Substitutions in a minibinder against a protein adenylyltransferase

The binder covers a surface of this protein adenylyltransferase where hydrophobic side chains from short helices flank a few strands, with charged residues around the rim. It is an 83-residue helical minibinder and meets the target mainly through its second and third helices.

Target sequence: MKRNRNLTIQQIVKIAVPVLKKKGVKKASLFGSYARGDAKKRSDVDIIIQPPAGMGIEFVGIKLELEEKLRKKVDLLTYKSIHPLLKEFILADEVRIL

Starting binder: MSKKDIDEEKLEEELLEIAEDLMEEFLGDVDIDEEEYEQMLEFFASFAKKLIRITYKRLKLTREELKEVFKESATGLFEDLFS

In silico complex, binder last:
């Protein structure tokens, strides 16, 4: 897996949105360095999703497929997994992609 | 290996123990295979490392505060996935 690519938001959207839609995800955003516009070649792609009902363990499959197709490490969260203490830090720069 | 690096590795191990306890709670009756279990552990390992960078180093949370944040975040994840 090659994790030292520098991607644009448009490239991330083009690759990630079809994967997410295929899995029934209807709401997703970027956060972190790609959302802020200060990502480096080694930066992870940080994504938040609202999973459809009953996604279960397939959540990890989404992370792995995104990593394969983006050729970047992906940090995947759900909206309910965002702790209140982290909410302002994570969501302040949120960029809706789906 | 610096004292700071050893402290972070110990913290990561503590967070992974919390994750394993939660996985037993939420996945104990779910039919998952060894590969799926290992993939979920690797997910939590990555999540723990990111949380340490954000909360421990940037927000200056105590070790116990970070462990509670991790536990609550992981619980919320499972609730989102299995509700």
């Amino acid at each position: 897996m090659k994790r030292n690519r520098n991607l644009t938001i448009q490239q991330i959207v083009k690759i990630a949105v079809p994967v997410l839609k295929k899995k029934g995800v209807k709401k997703a955003s970027l956060f972190g360095s790609y959302a802020r516009g200060d990502a480096k070649k080694r930066s992870d792609v940080d994504i938040i999703i609202q999973p459809p009902a009953g996604m279960g363990i397939e959540f990890v499959g989404i992370k792995l497929e995104l990593e394969e197709k983006l050729r970047k490490k992906v940090d995947l969260l759900t909206y309910k997994s965002i702790h209140p203490l982290l909410k302002e830090f994570i969501l302040a720069d949120e960029v809706r992609i789906l | 290996m610096s004292k700071k690096d050893i402290d972070e590795e110990k913290l990561e191990e503590e967070l992974l123990e919390i994750a394993e306890d939660l996985m037993e709670e939420f996945l104990g009756d779910v039919d998952i295979d060894e590969e799926e279990y290992e993939q979920m552990l690797e997910f939590f390992a990555s999540f723990a490392k990111k949380l340490i960078r954000i909360t421990y180093k940037r927000l200056k949370l105590t070790r116990e505060e970070l462990k509670e944040v991790f536990k609550e975040s992981a619980t919320g994840l499972f609730e989102d996935l299995f509700s």

All structures and outcomes here come from a model's predictions and have not been tested experimentally. Substitutions are always in the binder, and each variant is compared with the reference, the best design so far, which is initially the starting binder.

With Leu27 to Gln and Leu81 to Tyr, computed binding drops sharply. Leu27 has no steady target contact, but Leu81 nestles among the target's Pro51, Met55, Gly56 and Phe59, with a main-chain hydrogen bond to Gly56. The variant cannot be placed confidently. Tyrosine may be too large for that niche, or glutamine may unsettle the binder's fold.

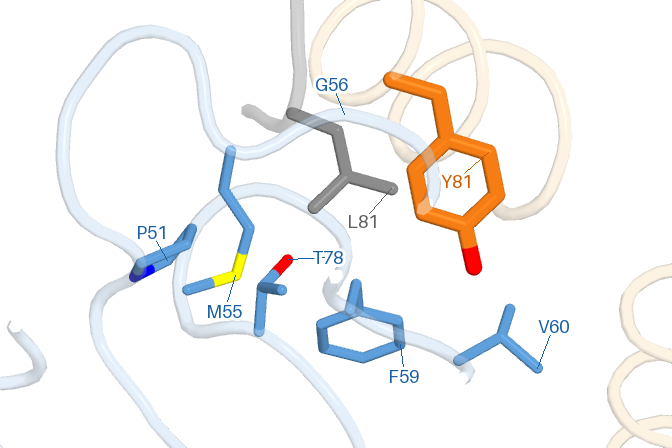
Leu81 to Tyr, with the old side chain gray, the new one orange, and target residues including Pro51, Met55, Gly56 and Phe59 blue. Only one of the repeated predictions is pictured each time, with dashes for its possible hydrogen bonds; some don't hold up in repeat predictions, and the text doesn't count them.

Ser73 to Ala with Ser83 to Val leaves predicted binding about the same. Alanine gives up a hydrogen bond to the backbone of the target's Ser81, and valine loses a glancing contact with the target's Gly54. Neither interaction seems essential.

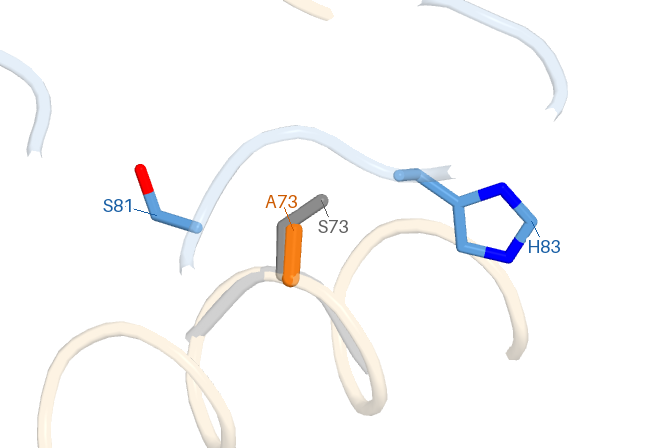
Ser73 to Ala beside the target's Ser81 and His83.

The variant with Leu77 to Ile and Ser83 to Asn is predicted to bind worse. Leu77 lies against the target's Phe59, Thr78 and Ser81, whereas isoleucine, branching closer to the backbone, keeps only Ser81. Asn83 makes no lasting contact, but since that position has already tolerated valine, the lost packing is the likelier cause.

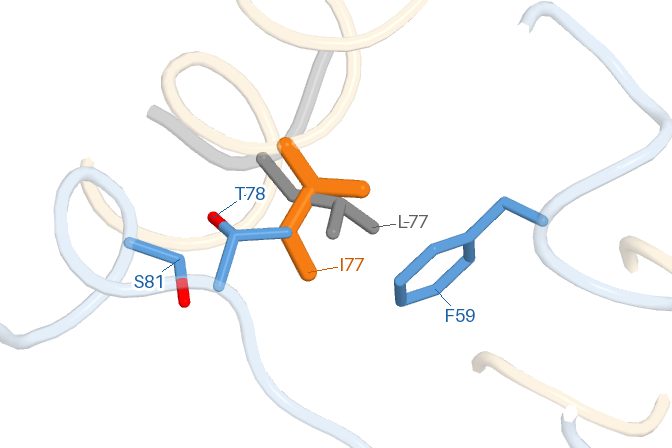
Leu77 to Ile with the target's Phe59, Thr78 and Ser81.

Met40 to Ile together with Leu77 to Thr comes out behind in the prediction. Ile40 retains the target's Ile57 but loses Val60, while the small, polar Thr77 leaves the target's Phe59 and only grazes Thr78 and Ser81. Thinner hydrophobic packing at either position could be responsible.

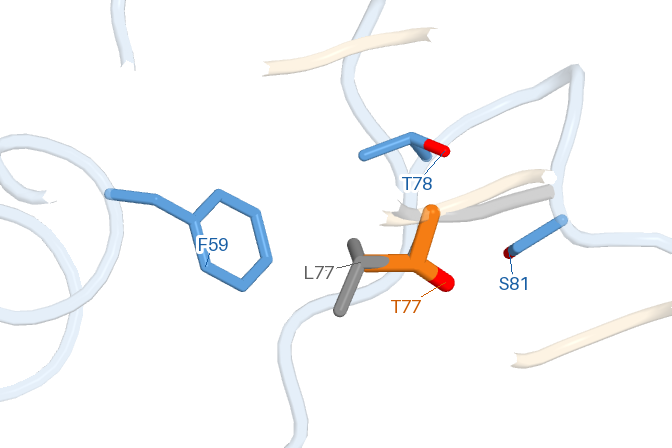
Leu77 to Thr facing the target's Phe59, Thr78 and Ser81.

With Asp80 to Arg and Phe82 to His, the design is far less likely to bind, by the model. Asp80 hydrogen-bonds to the target's Gln50, Thr78 and the backbone of Lys80, and Phe82 rests on the target's Gly56. No reliable arrangement emerges for the variant. A positive charge beside that lysine is plausibly unwelcome, though the more polar ring at 82 may contribute.

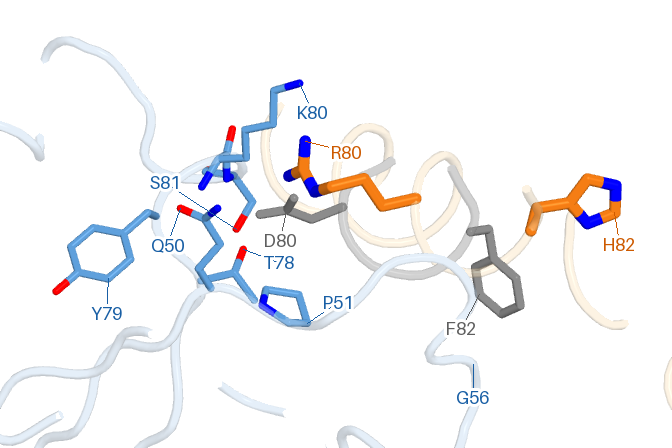
Asp80 to Arg and Phe82 to His near the target's Gln50, Gly56, Thr78 and Lys80.

Glu36 to Tyr plus Ser73 to Pro is expected to reduce affinity greatly. Glu36 only brushes the target's Ile57, Ser73 bonds to the backbone of the target's Ser81, and the altered binder's position is uncertain. Alanine was tolerated at 73, so the missing hydroxyl is a poor explanation. Proline may distort the third helix, or the new ring at 36 may fit badly.

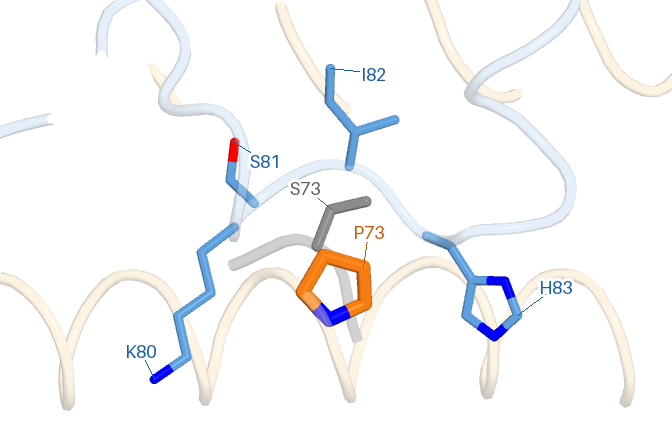
Ser73 to Pro next to the target's Lys80, Ser81 and His83.

With Leu61 to Phe and Asp80 to Glu, computed binding goes up. Leu61, in a loop, has no steady target contact, but phenylalanine reaches the target's Leu85 and Leu86. Glu80 keeps the packing on the target's Pro51, Thr78 and Lys80, though only the hydrogen bond to Thr78 survives. Elsewhere, the binder's Phe43 gains the target's Val60, and its Phe82 gains Ile57. Broader hydrophobic coverage probably helps, and this variant becomes the reference.

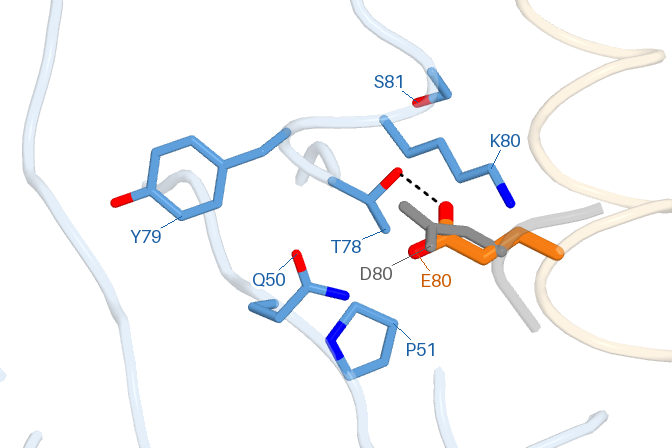
Asp80 to Glu among the target's Gln50, Pro51, Thr78 and Lys80.

Phe43 to Tyr with Gly76 to Ala comes out ahead in the prediction. The ring at 43 gives up the target's Val60 but stays on Phe59 and Lys63, and its hydroxyl can now bond to the backbone of the target's Leu76. Ala76 settles against the target's Ser81, which glycine hardly reached, and should also steady its helix. The binder's Lys50 picks up the target's Phe31. Either substitution could account for the gain, and both enter the reference.

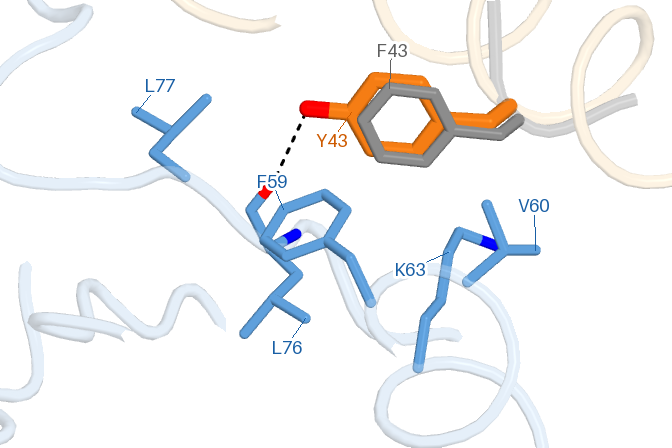
Phe43 to Tyr with the target's Phe59, Lys63 and Leu76.

Ile54 to Leu and Tyr56 to Phe make no appreciable difference to computed binding. Leucine covers the target's Phe89 much as isoleucine does, and neither ring at 56 engages the target.

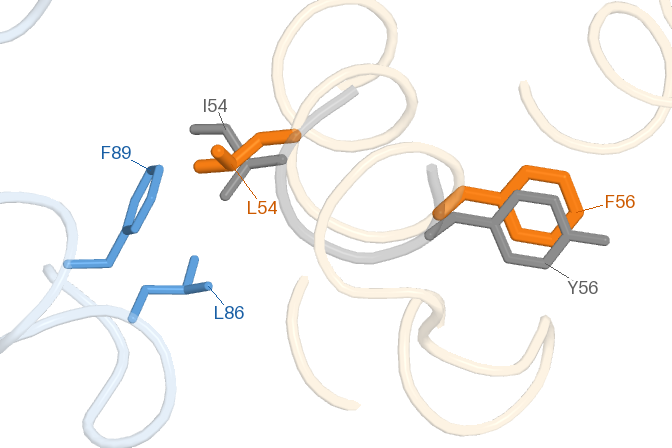
Ile54 to Leu and Tyr56 to Phe, shown with the target's Leu86 and Phe89.

Leu51 to Ala with Ala76 to Ile comes out level in the prediction. Ala51 loses a faint contact with the target's Leu86, while Ile76 adds the target's Lys80 to Ser81. The binder's Ser73 regains its bond to the target's Ser81 backbone, but Thr55 and Leu77 slip off the target's Leu86 and Ser81, respectively. Gains and losses may cancel.

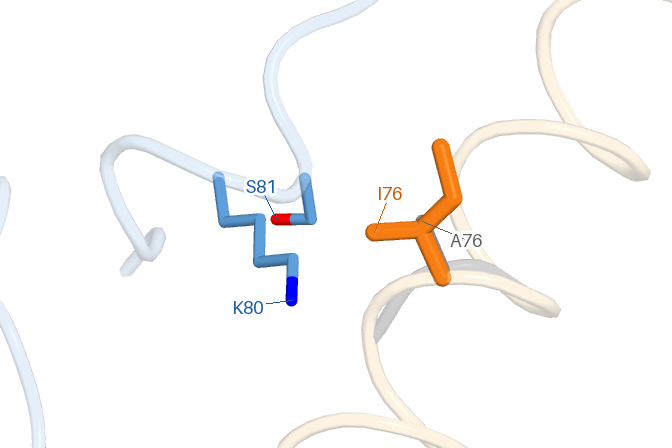
Ala76 to Ile beside the target's Lys80 and Ser81.

Expected affinity hardly moves with Ala76 to Leu and Glu80 to Asp. Leu76 meets the target's Ser81 just as alanine does, and Asp80 packs less on the target's Thr78 but keeps the hydrogen bond. Either acid seems to serve, which suggests that Phe61 supplied much of the earlier gain.

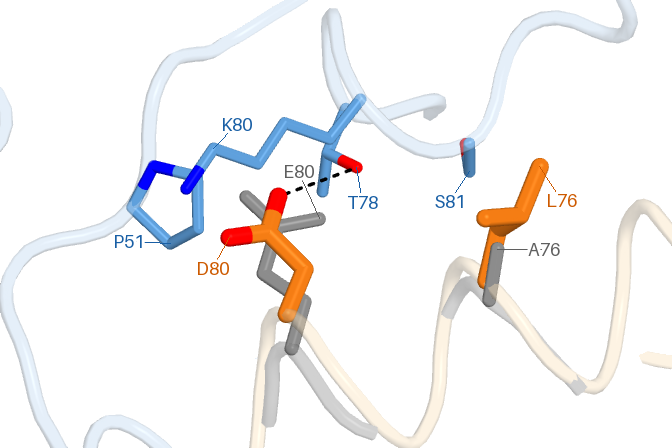
Glu80 to Asp and Ala76 to Leu with the target's Pro51, Thr78, Lys80 and Ser81.

The variant with Phe47 to Leu and Ser73 to Thr is about as likely to bind as the reference, by the model. Leu47 only skims the target's Leu77, where phenylalanine packs, so a ring appears unnecessary. Threonine, like serine, lightly touches the target's Ser81 and His83.

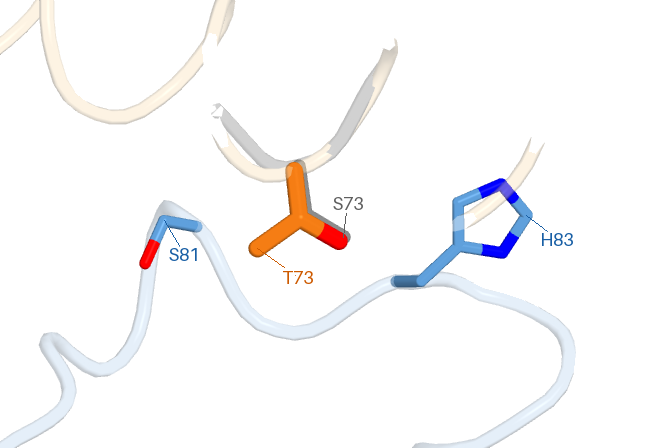
Ser73 to Thr near the target's Ser81 and His83.

Thr55 to Ser with Leu59 to Tyr is predicted to bind about equally well. Serine loses the target's Leu86. Tyr59 keeps leucine's contact with the target's Phe89, spreads onto Leu85 and Leu86, and bonds to the Leu85 backbone, while the binder's Leu51 also closes on Leu86. The added contacts may merely compensate for the missing threonine methyl.

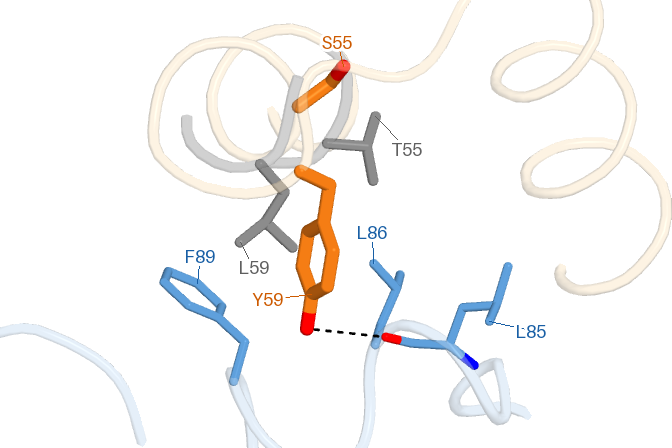
Leu59 to Tyr and Thr55 to Ser against the target's Leu85, Leu86 and Phe89.

With Arg58 to Glu and Ser73 to Ala, computed binding holds steady. Glutamate removes a positive charge near the target's Arg36 but largely forfeits arginine's packing on the target's Phe89, possibly an even trade. Ala73 stays marginal to the target's Ser81 and His83.

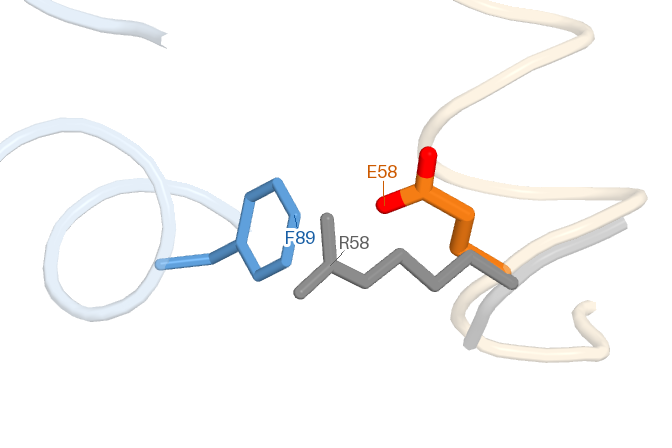
Arg58 to Glu beside the target's Phe89.

Gln39 to Asn and Phe47 to Leu are expected to have little effect on affinity. The shorter amide still rests on the target's Leu64, and Leu47 again loosens the contact with the target's Leu77 at no evident cost.

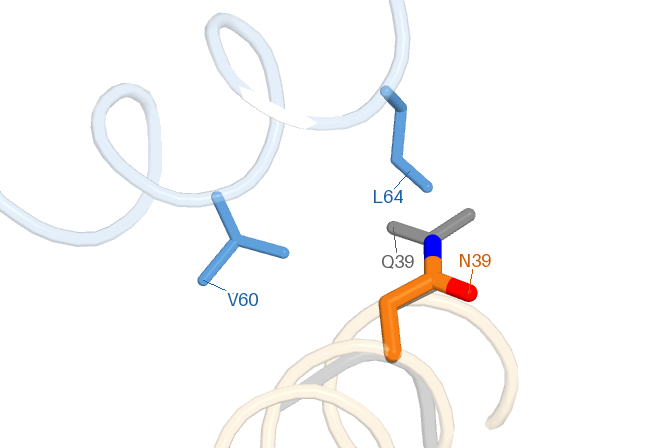
Gln39 to Asn with the target's Val60 and Leu64.

Glu36 to Trp with Glu72 to Gln falls far behind in the prediction. Trp36 extends from the target's Ile57 onto Val60, while the binder's Met40 loses Ile57. Gln72 preserves the packing and hydrogen bond with the target's His83. The contacts hardly explain so large a drop, although a bulky aromatic at 36 has now accompanied two severe losses.

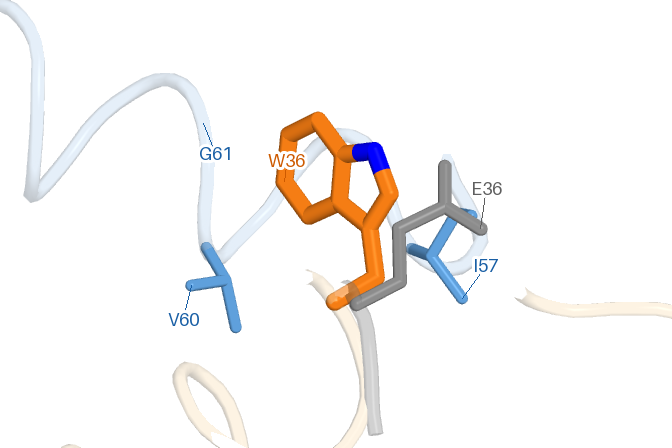
Glu36 to Trp by the target's Ile57, Val60 and Gly61.

Computed binding goes down with Tyr43 to His and Leu77 to Met. Histidine keeps the target's Phe59 but loses Lys63 and the bond to the Leu76 backbone, whereas methionine retains leucine's partners, the target's Phe59 and Ser81. Other contacts shuffle, with the binder's Met40 and Ala76 leaving the target's Ile57 and Ser81 as Ile32, Gln39 and Ser73 make new ones. The shorter ring at 43 is the more obvious suspect.

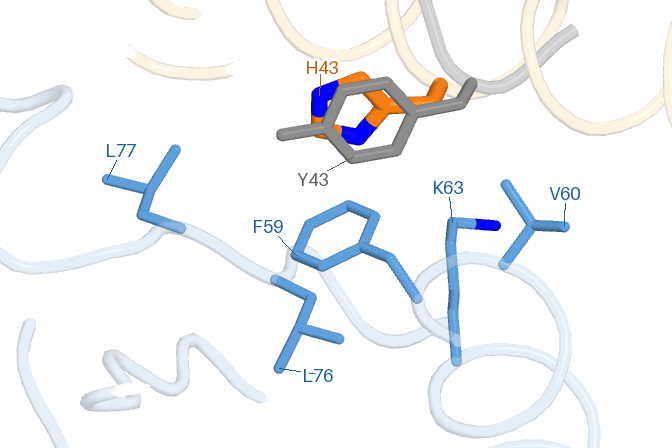
Tyr43 to His with the target's Phe59, Lys63 and Leu76.

Ser46 to Gln plus Glu72 to Leu leaves predicted binding essentially unchanged. Ser46 only grazes the target's Lys73, while glutamine hydrogen-bonds to the target's Lys63. Leu72 still lies on the target's His83 but cannot bond to it, and the binder's Ser73 regains its bond to the target's Ser81 as Lys50 leaves Phe31. Glu72 thus looks replaceable, casting more suspicion on Trp36 in its earlier pairing.

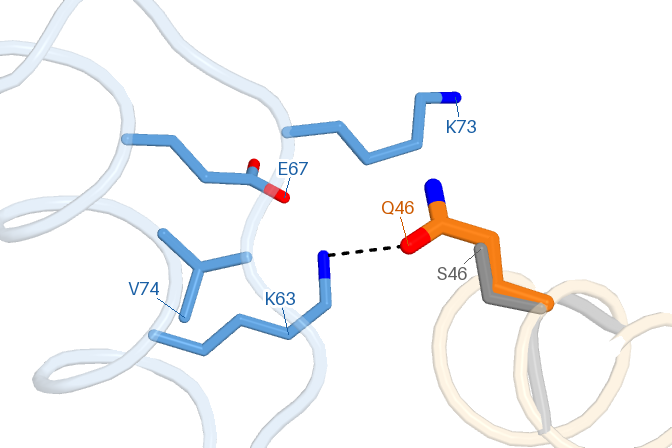
Ser46 to Gln near the target's Lys63, Glu67 and Lys73.

The best design carries Phe43 to Tyr, Leu61 to Phe, Gly76 to Ala and Asp80 to Glu. It is predicted to bind far better than the starting binder, with a confidently modelled interface.

Final binder: MSKKDIDEEKLEEELLEIAEDLMEEFLGDVDIDEEEYEQMLEYFASFAKKLIRITYKRLKFTREELKEVFKESATALFEELFS

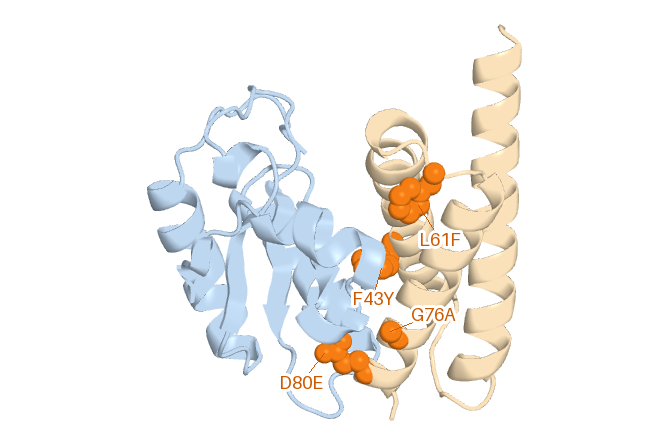
The final complex, with the target pale blue, the binder pale orange and side chains that differ from the start as orange spheres.

The predictions favor hydrophobic coverage of two patches, bearing in mind that every substitution was tried in a pair. Around the target's Ile57, Phe59 and Val60, they favor keeping the binder's Met40, Leu77, Leu81 and Phe82, with a tyrosine at 43 that can also reach the target's Leu76 backbone. Over the target's Leu85, Leu86 and Phe89, they favor phenylalanine at binder position 61 alongside nonpolar residues at 54 and 59.

Binder position 80 appears to want either acid, bonding to the target's Thr78, and at 76 alanine is enough. The binder's Lys50 forms salt bridges with the target's Asp46 and Asp75, though it was never varied. Positions 39, 47, 58 and 72 allow some latitude, as does 73 among small residues. The predictions argue against large aromatics at 36, isoleucine or threonine at 77, histidine at 43, proline at 73, arginine at 80 and tyrosine at 81.